Tuning a minibinder against TsaE, side chain by side chain

The target was the tRNA threonylcarbamoyladenosine biosynthesis protein TsaE from an Acidimicrobiia bacterium: MAPVTVYVSRGEGDTIALAGKLAAALGPGDVVALVGKLGSGKTRFAGGVASGLGVEGVVASPTFVMMREYCSGLVPFIHVDAYRIGSSLEFEDLDVWESARDGVLVIEWADLVARELPPNRLDVLISPDHAGGRTITIEPRGTWRNRSLPDPI

The starting design was a minibinder of 63 residues: MRPTFEVPVEDFDRLSDEEFARLLEEQRERVKRRYPGLRGRTVVLKFTSEATGRVQRYYVRLA

Here is the predicted structure of the unmutated complex.
Amino acid sequence: MAPVTVYVSRGEGDTIALAGKLAAALGPGDVVALVGKLGSGKTRFAGGVASGLGVEGVVASPTFVMMREYCSGLVPFIHVDAYRIGSSLEFEDLDVWESARDGVLVIEWADLVARELPPNRLDVLISPDHAGGRTITIEPRGTWRNRSLPDPI
Amino acid sequence: MRPTFEVPVEDFDRLSDEEFARLLEEQRERVKRRYPGLRGRTVVLKFTSEATGRVQRYYVRLA
């Protein structure tokens, strides 16, 4: 039984490193749902996952980009920013789940589409800590409760 | 089926993040001007790096 796990990140490098270690546990069909305030490090976390899967160049994009697919790594990598999605119909139009079936999906602002999220996923909350760093909380959902997560950094 | 527009680029990995963002915006605006009937829809801009064959797909709103 995999518990809710809490990690401490002292800066951007720690966030990226943890995400890269998590990527080793990810495979086709896996979903990572990122939640956190603006500037919390969600995009850095997404980039760390991508890098761990052999995908380069995951950075911020113009606001009209809702979803990106990268096919250069070990598996397809799909990156969605739910903040940029204006309606449930627009979300359905993206066919996120079809695109993610054979790859890894990282979705930022996942709380904005919580009702659409699959039951088998990792929920990752990035929140400020008392000392100016970040607390990264990983909650396994569904089948992830029987899967391993990386050791703390 | 979403409309997909091919965007061949010599090597998009040599572009800075800012240069790529400008290219992406330019291509979006080009599609909006060329195909006004697609306004309000989501389209795919499919970038292919000719130097490496790498492909990236960007799902963009033509608001």
């Amino acid at each position: 039984m995999a518990p809710v796990t809490v990690y401490v990140s002292r800066g951007e490098g720690d966030t990226i490193a943890l995400a890269g270690k998590l990527a080793a546990a990810l495979g086709p069909g896996d979903v990572v749902a990122l939640v956190g305030k603006l500037g919390s490090g969600k995009t850095r976390f997404a980039g760390g996952v991508a890098s761990g899967l052999g995908v380069e160049g995951v950075v911020a994009s113009p606001t009209f980009v809702m979803m990106r697919e990268y096919c250069s790594g070990l598996v397809p990598f799909i990156h969605v920013d739910a903040y940029r999605i204006g309606s449930s119909l627009e979300f359905e139009d993206l066919d996120v789940w079809e695109s993610a079936r054979d790859g890894v999906l990282v979705i930022e602002w996942a709380d904005l589409v919580a009702r659409e999220l699959p039951p088998n996923r990792l929920d990752v909350l990035i929140s400020p800590d008392h000392a100016g760093g970040r607390t990264i909380t990983i909650e396994p959902r569904g089948t992830w409760r029987n899967r391993s997560l990386p050791d703390p950094i | 089926m979403r409309p997909t527009f091919e965007v061949p680029v010599e090597d998009f990995d040599r572009l800075s993040d800012e240069e790529f963002a400008r290219l992406l915006e330019e291509q979006r605006e080009r599609v909006k001007r060329r195909y006004p009937g697609l306004r309000g829809r989501t389209v795919v801009l499919k970038f292919t790096s000719e130097a490496t064959g790498r492909v990236q797909r960007y799902y963009v709103r033509l608001a």

The site centred on a target strand running from Met66 to Tyr70, with a preceding loop carrying Pro62, Phe64 and Val65, and a neighbouring patch made of Arg84, Glu90, Asp93 and Leu94. The binder's third strand paired with this stretch through backbone hydrogen bonds, while its first helix lay against the loop. Every structure and binding outcome here is a computed prediction, with no measurement behind it. A script chose the replacements, all in the binder, and each mutant was built from and compared with the incumbent, the best design up to that point.

The first mutant combined T42N and Y59V, and predicted binding was weaker. On the binder's second strand, Asn42 kept threonine's contact with target Met66 and added a hydrogen bond to target Asp93. On the third, Val59 still touched target Met67 and Leu94 but lacked the hydroxyl through which tyrosine had bonded to target Glu69. Losing the ring and its bond may have outweighed the gain.

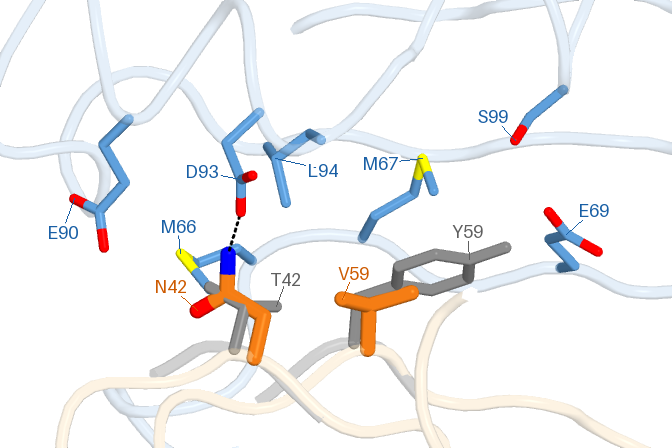
Y59V and T42N near target Met66, Met67, Glu69, Asp93 and Leu94, with old side chains gray, new ones orange and target residues blue. Dashes in these pictures mark polar contacts in a single prediction; the text counts only contacts that most of the models share.

With A21D, R54Q and Y59R, computed binding went down. Asp21 placed a charge against the target's nonpolar Pro62, and Gln54 gave up a salt bridge to target Glu56. Arg59 exchanged the hydrogen bond to target Glu69 for one to the backbone of target Leu94. Any of these could have contributed, and the starting design remained the incumbent.

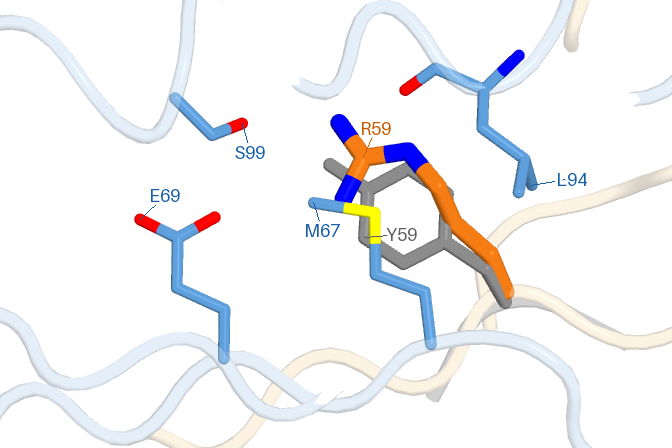
Y59R with target Met67, Glu69, Leu94 and Ser99.

Y58Q, Y59M and R61W together were predicted to be very harmful. The mutant could not be placed on the target with confidence, so only the old contacts offered clues. The binder's Tyr58 had rested on target Val65 and Arg68, and its Arg61 had formed a salt bridge with target Glu90. Changing these along with Tyr59 probably stripped too much from the pairing strand.

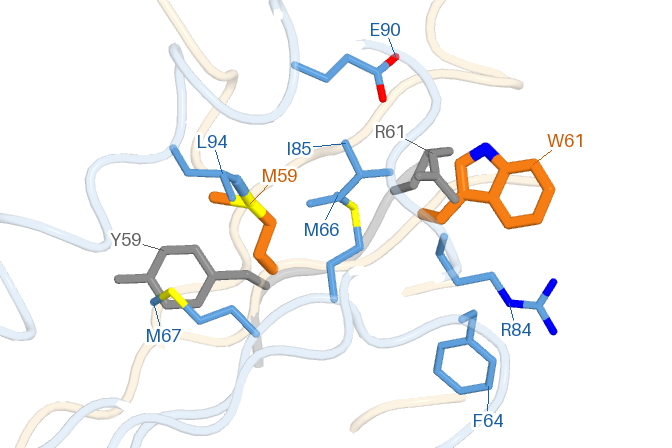
Y59M and R61W with target Phe64, Met66, Met67, Glu90 and Leu94.

When R54Q was paired with Q56I, the modelled interface improved. Gln54 again lost the salt bridge to target Glu56 while staying against target Ser72. Ile56 lay on target Tyr70 as glutamine had, and a branched hydrocarbon that favors strands plausibly suited that aromatic neighbour better. The binder's Arg2 also gained a salt bridge to target Asp93. This mutant became the incumbent.

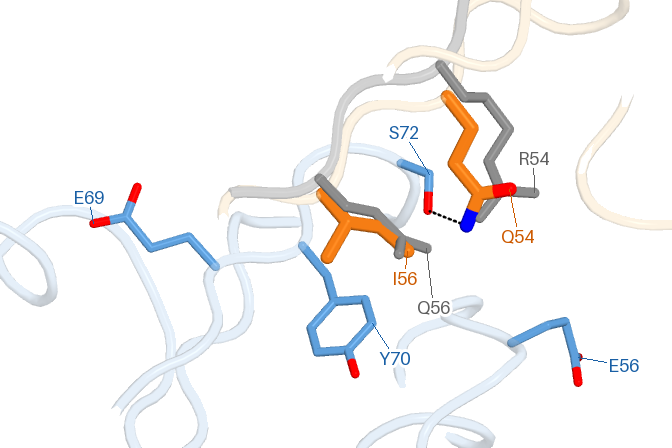
R54Q and Q56I with target Glu56, Glu69, Tyr70 and Ser72.

Next came Y59R with R61L, and computed binding went down sharply. Arg59 hydrogen-bonded to target Ser99 in place of Glu69. Leu61 preserved the strand pairing and the contact with target Met66, but its hydrocarbon side chain could neither pair with target Glu90 nor bond to the backbone of target Arg84. The binder's Thr42 also came away from target Met66.

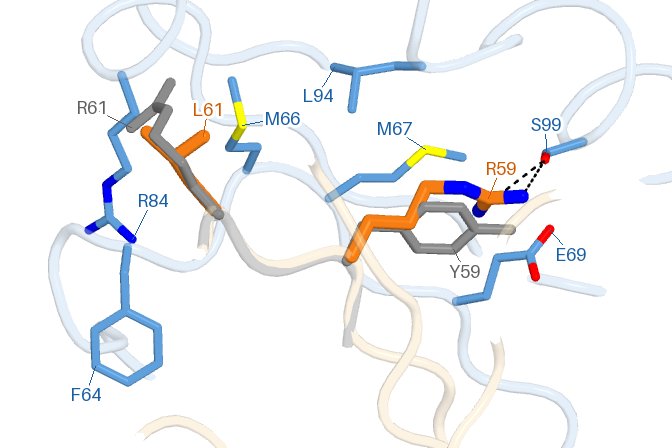
Y59R and R61L with target Met66, Met67, Glu69, Arg84 and Ser99.

Predicted binding was stronger with R2P, L24P and Y59W. Trp59 gave up the hydrogen bond to target Glu69 and instead spread its larger ring across target Met67, Glu69 and Leu94, while the binder's Arg57 gained a salt bridge to that glutamate. Pro2 merely rested on target Asp93, where arginine had made polar bonds. Pro24, a residue that usually strains helices, touched target Val65 in place of Pro62 and Phe64, and the binder's Asp17 and Ala21 loosened their contacts. Broader burial by tryptophan was a plausible but unisolated cause. All three replacements were carried forward.

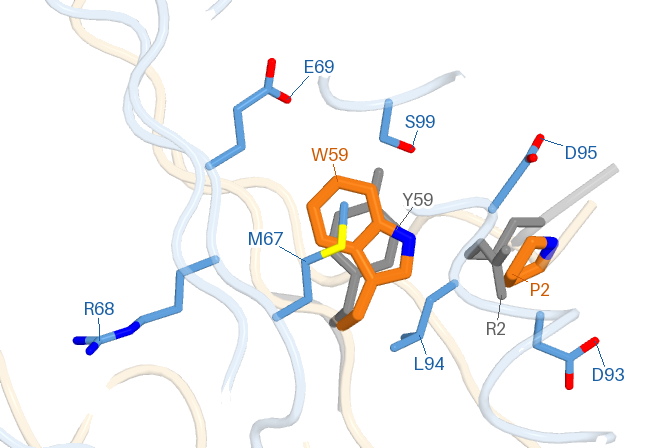
Y59W and R2P with target Met67, Glu69, Asp93 and Leu94.

The modelled interface deteriorated greatly under V55E and R61F. Glu55 retained valine's backbone hydrogen bond with target Cys71. Phe61 also kept its backbone pairing, with target Phe64, but lost all of arginine's side-chain contacts with target Met66, Arg84 and Glu90. The visible damage therefore lay at position 61.

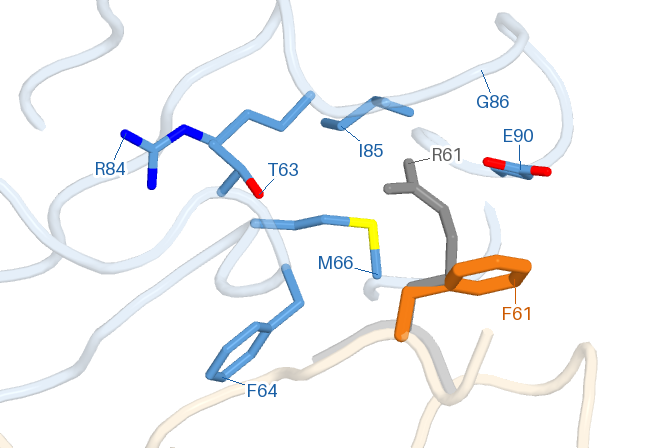
R61F with target Phe64, Met66, Arg84 and Glu90.

E26R with R61L made predicted binding much weaker. Position 26, on the binder's helix, had no lasting contact with the target before or after. Leu61 held only the backbone bond to target Phe64, and the binder's Pro2 left target Asp93. With the other replacement away from the interface, the loss of Arg61 was the likeliest explanation.

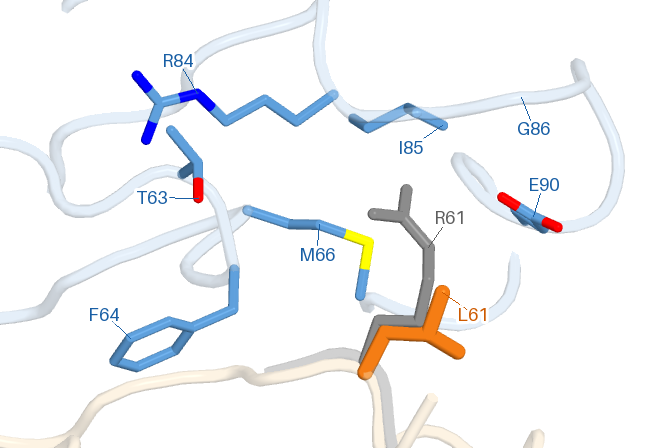
R61L with target Phe64, Met66, Arg84 and Glu90.

For A21D, P24L and T42I, computed binding went down steeply, and no reliable bound arrangement emerged. The binder's Ala21 had only grazed target Pro62, Pro24 had touched target Val65, and Thr42 had sat against target Met66 and Asp93. Isoleucine may have been a poor neighbour for that aspartate, but the old contacts did not explain so large a fall, especially as Leu24 restored the starting residue.

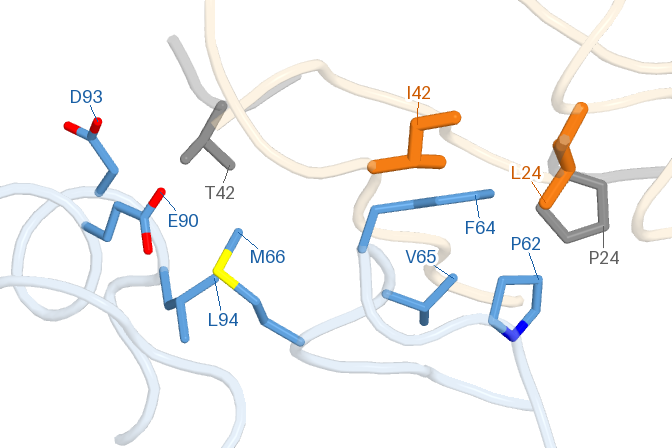
T42I and P24L, with the mutant laid onto the incumbent's pose, near target Val65, Met66 and Asp93.

The combination of M1Y, T42S and R61H was predicted to be strongly harmful. Tyr1, like methionine, hardly reached the target. Ser42 traded its packing on target Met66 and Asp93 for a hydrogen bond to target Glu90, and the binder's Pro2 lost its contact. His61 hydrogen-bonded to both target Glu90 and the Arg84 backbone, but formed no salt bridge. Histidine is mostly uncharged at neutral pH, which suggested that hydrogen bonds alone were insufficient here.

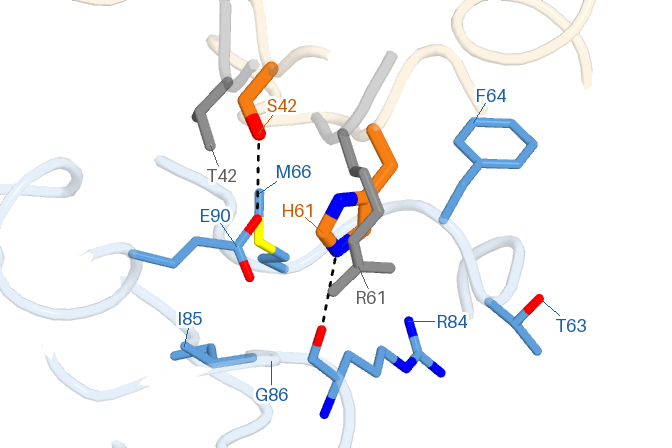
R61H and T42S with target Met66, Arg84 and Glu90.

A mutant carrying E25R and R61Y had far weaker predicted binding. Arg25 leaned on target Phe64 just as glutamate had. Tyr61, despite its hydroxyl, made none of arginine's contacts with target Met66, Arg84 or Glu90, and the binder's Pro2 again slipped off target Asp93. A rigid ring seemed a poor substitute for a flexible, charged chain.

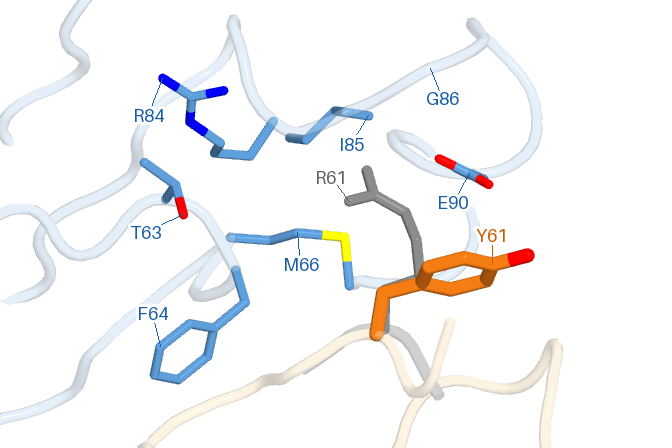
R61Y with target Phe64, Met66, Arg84 and Glu90.

Q54M and W59K caused the modelled interface to deteriorate. Met54 touched target Tyr70 in place of Ser72. Lys59 still reached target Met67 and Leu94, and it added a salt bridge to target Glu69 and hydrogen bonds to target Ser99 and the Leu94 backbone. Such bonds must repay the cost of stripping water from charged groups, and they may have been worth less than tryptophan's broad surface.

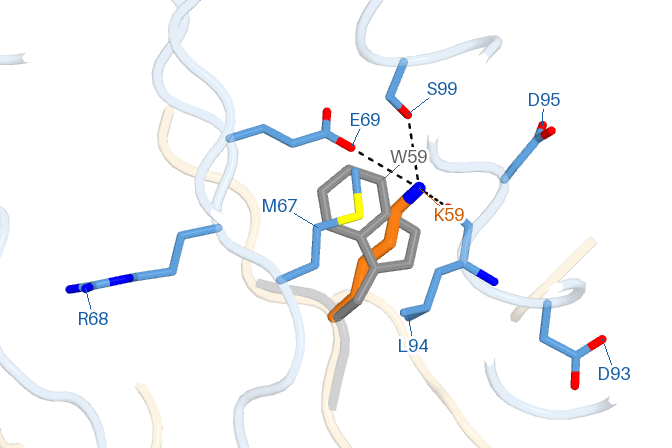
W59K with target Met67, Glu69, Leu94 and Ser99.

With T42I, W59R and R61L, computed binding went down a long way. The prediction settled on no trustworthy complex. The replacements removed the binder's tryptophan from target Met67 and Leu94, its Arg61 from target Glu90 and its threonine from beside target Asp93, so the cost could not be divided among them.

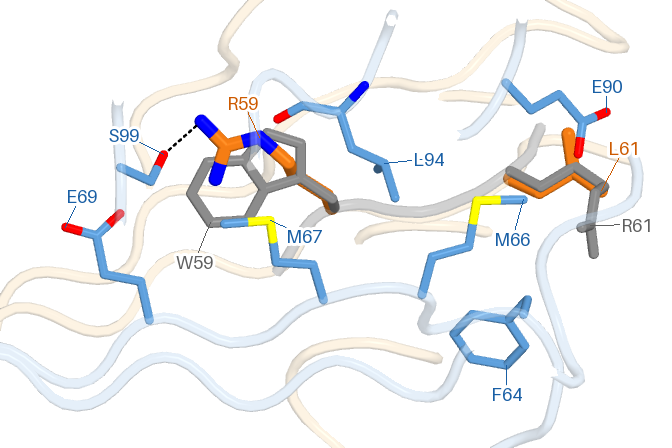
W59R and R61L with target Met66, Met67, Glu69, Glu90 and Leu94.

R57Y plus R61K was predicted to be harmful. Tyr57 lost the salt bridge to target Glu69 and lay against that residue and target Cys71. Lys61 reproduced arginine's salt bridge with target Glu90 and its bond to the Arg84 backbone. The setback was smaller than in the other mutants that had altered position 61, consistent with positive charge mattering there, though either replacement could have caused it.

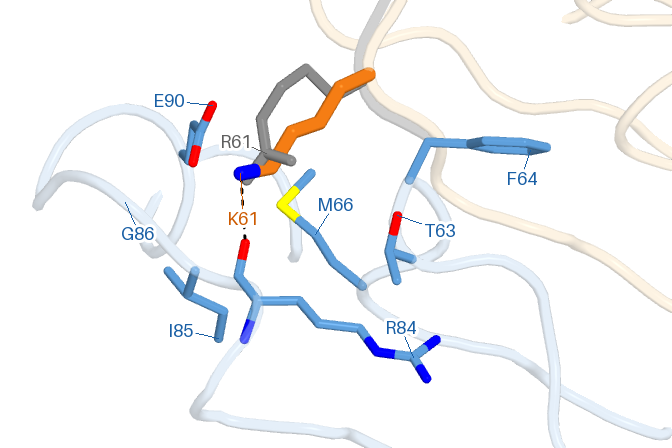
R61K with target Phe64, Met66, Arg84 and Glu90.

After M1F, F20I and R57N, computed binding went up. Phe1 only brushed target Asp95, as methionine had. Asn57 kept the backbone pairing with target Glu69 and substituted a side-chain hydrogen bond for the salt bridge. Ile20 lost phenylalanine's contact with target Gly57, but the binder's Asp17 now met target Gly57 and Val59, and its Ala21 met target Ser61. The smaller residue at position 20 may have let the helix settle closer. This mutant took over as the incumbent.

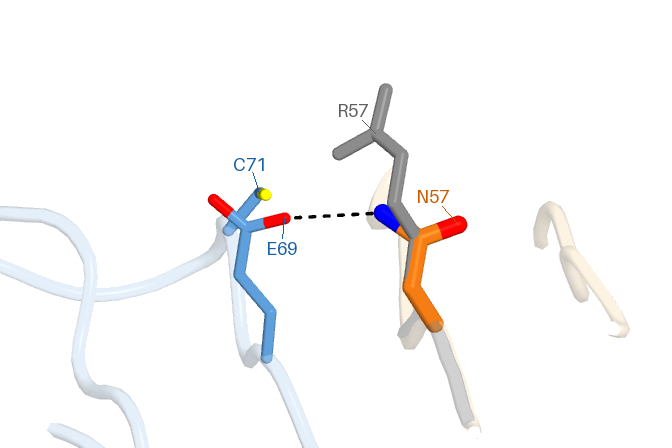
R57N with target Glu69 and Cys71.

Predicted binding became much weaker with R28I, V60F and R61N. Ile28 no longer reached target Phe64, and the bulky Phe60 made only glancing contact where valine had fitted against target Phe64 and Val65. Asn61 hydrogen-bonded to target Glu90 but lost the salt bridge and even the backbone pairing with target Phe64. The binder's Asp17 gained a hydrogen bond to the target Gly57 backbone, while its Pro2, Ala21 and Glu25 shed contacts, suggesting a wider disturbance.

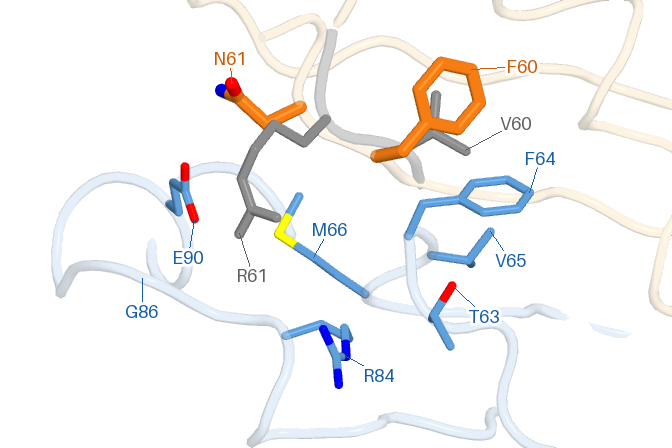
R61N and V60F with target Phe64, Val65, Met66 and Glu90.

The modelled interface deteriorated when D17Y and A21M were introduced into the binder's helix. Tyr17 failed to keep aspartate's contacts with target Gly57 and Val59. Met21 touched target Ala60 in place of Ser61, and the binder's Glu25 left target Pro62. The larger side chains perhaps held the helix off the loop.

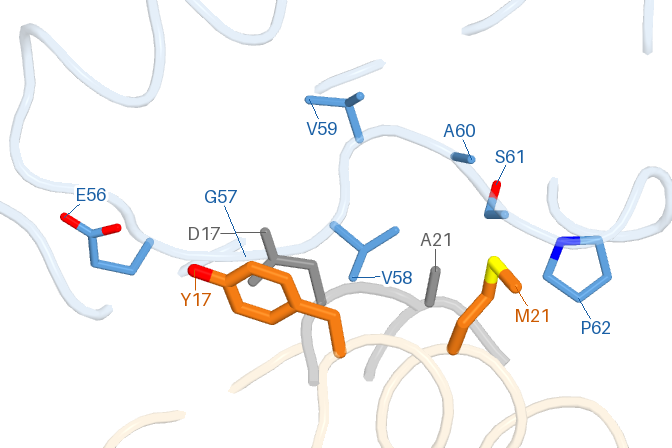
A21M and D17Y with target Gly57, Val59, Ala60, Ser61 and Pro62.

A21F, E25R and V60E were predicted to be severely harmful as a set. The mutant's position on the target was left uncertain. Phe21 added bulk where alanine had met target Ser61, and Arg25 reversed a charge beside target Pro62 and Phe64. Glu60 put a carboxylate where valine had nestled against target Phe64 and Val65, a likely mismatch.

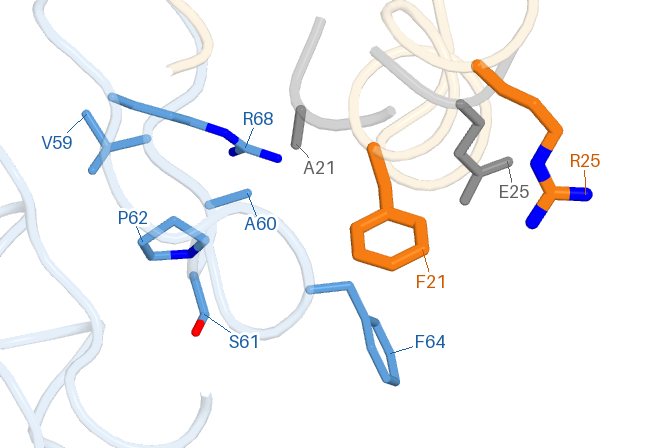
A21F and E25R with target Ser61, Pro62 and Phe64.

R22M with V60D sent computed binding far down, again without a dependable model of the complex. The binder's Arg22 had rested on target Pro62, a contact methionine might in principle have supplied. Aspartate favors strands poorly and would have brought a charge against target Phe64 and Val65, making V60D the more probable culprit.

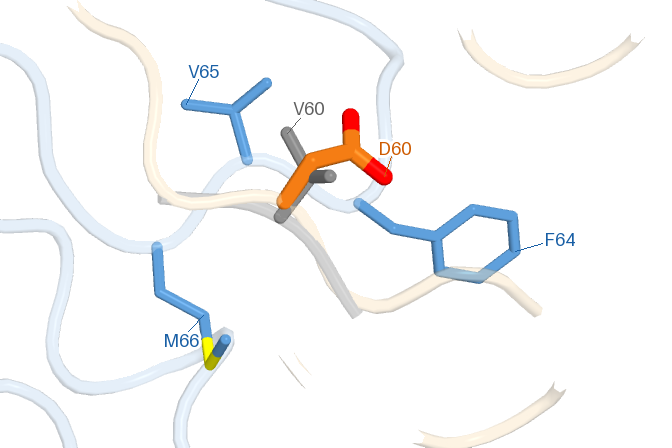
V60D with target Phe64, Val65 and Met66.

The best design overall thus carried M1F, R2P, F20I, L24P, R54Q, Q56I, R57N and Y59W. Its modelled interface was confident, and its predicted binding was much stronger than that of the starting design.

Its sequence was: FPPTFEVPVEDFDRLSDEEIARLPEEQRERVKRRYPGLRGRTVVLKFTSEATGQVINYWVRLA

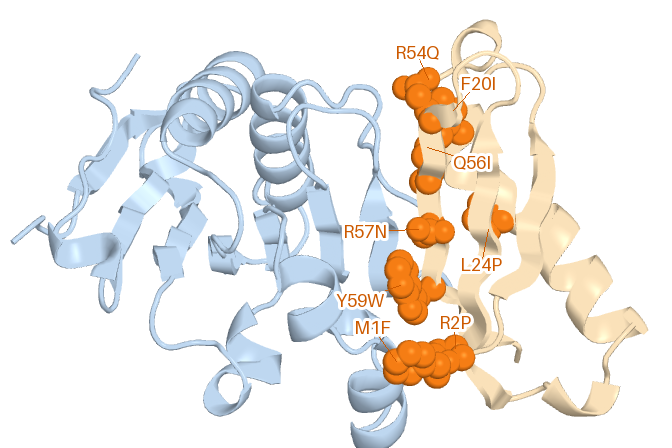
The whole final complex, with the target pale blue, the binder pale orange and the side chains that differ from the start as orange spheres.

Since replacements were always tested in groups, the preferences of this target remained inferences. The predictions favored a binder strand paired with the target from Phe64 to Cys71, with arginine at binder position 61 reaching target Glu90 and the Arg84 backbone. Every mutant with an uncharged residue there fared far worse, and the one with lysine lost less. They favored a large aromatic at binder position 59, tryptophan in the best design, over target Met67 and Leu94, and a compact hydrophobic valine at 60 against target Phe64 and Val65. Isoleucine at binder position 56 suited target Tyr70, asparagine at 57 sufficed beside target Glu69, and threonine at 42 was never bettered.

Along the binder's helix, the predictions favored keeping Asp17 and Ala21 close to the target loop and Arg28 on target Phe64. They argued against bulk at binder positions 17 and 21, acidic or bulky residues at 60, and trading the ring at 59 for a small or positively charged side chain, even one that made extra polar bonds.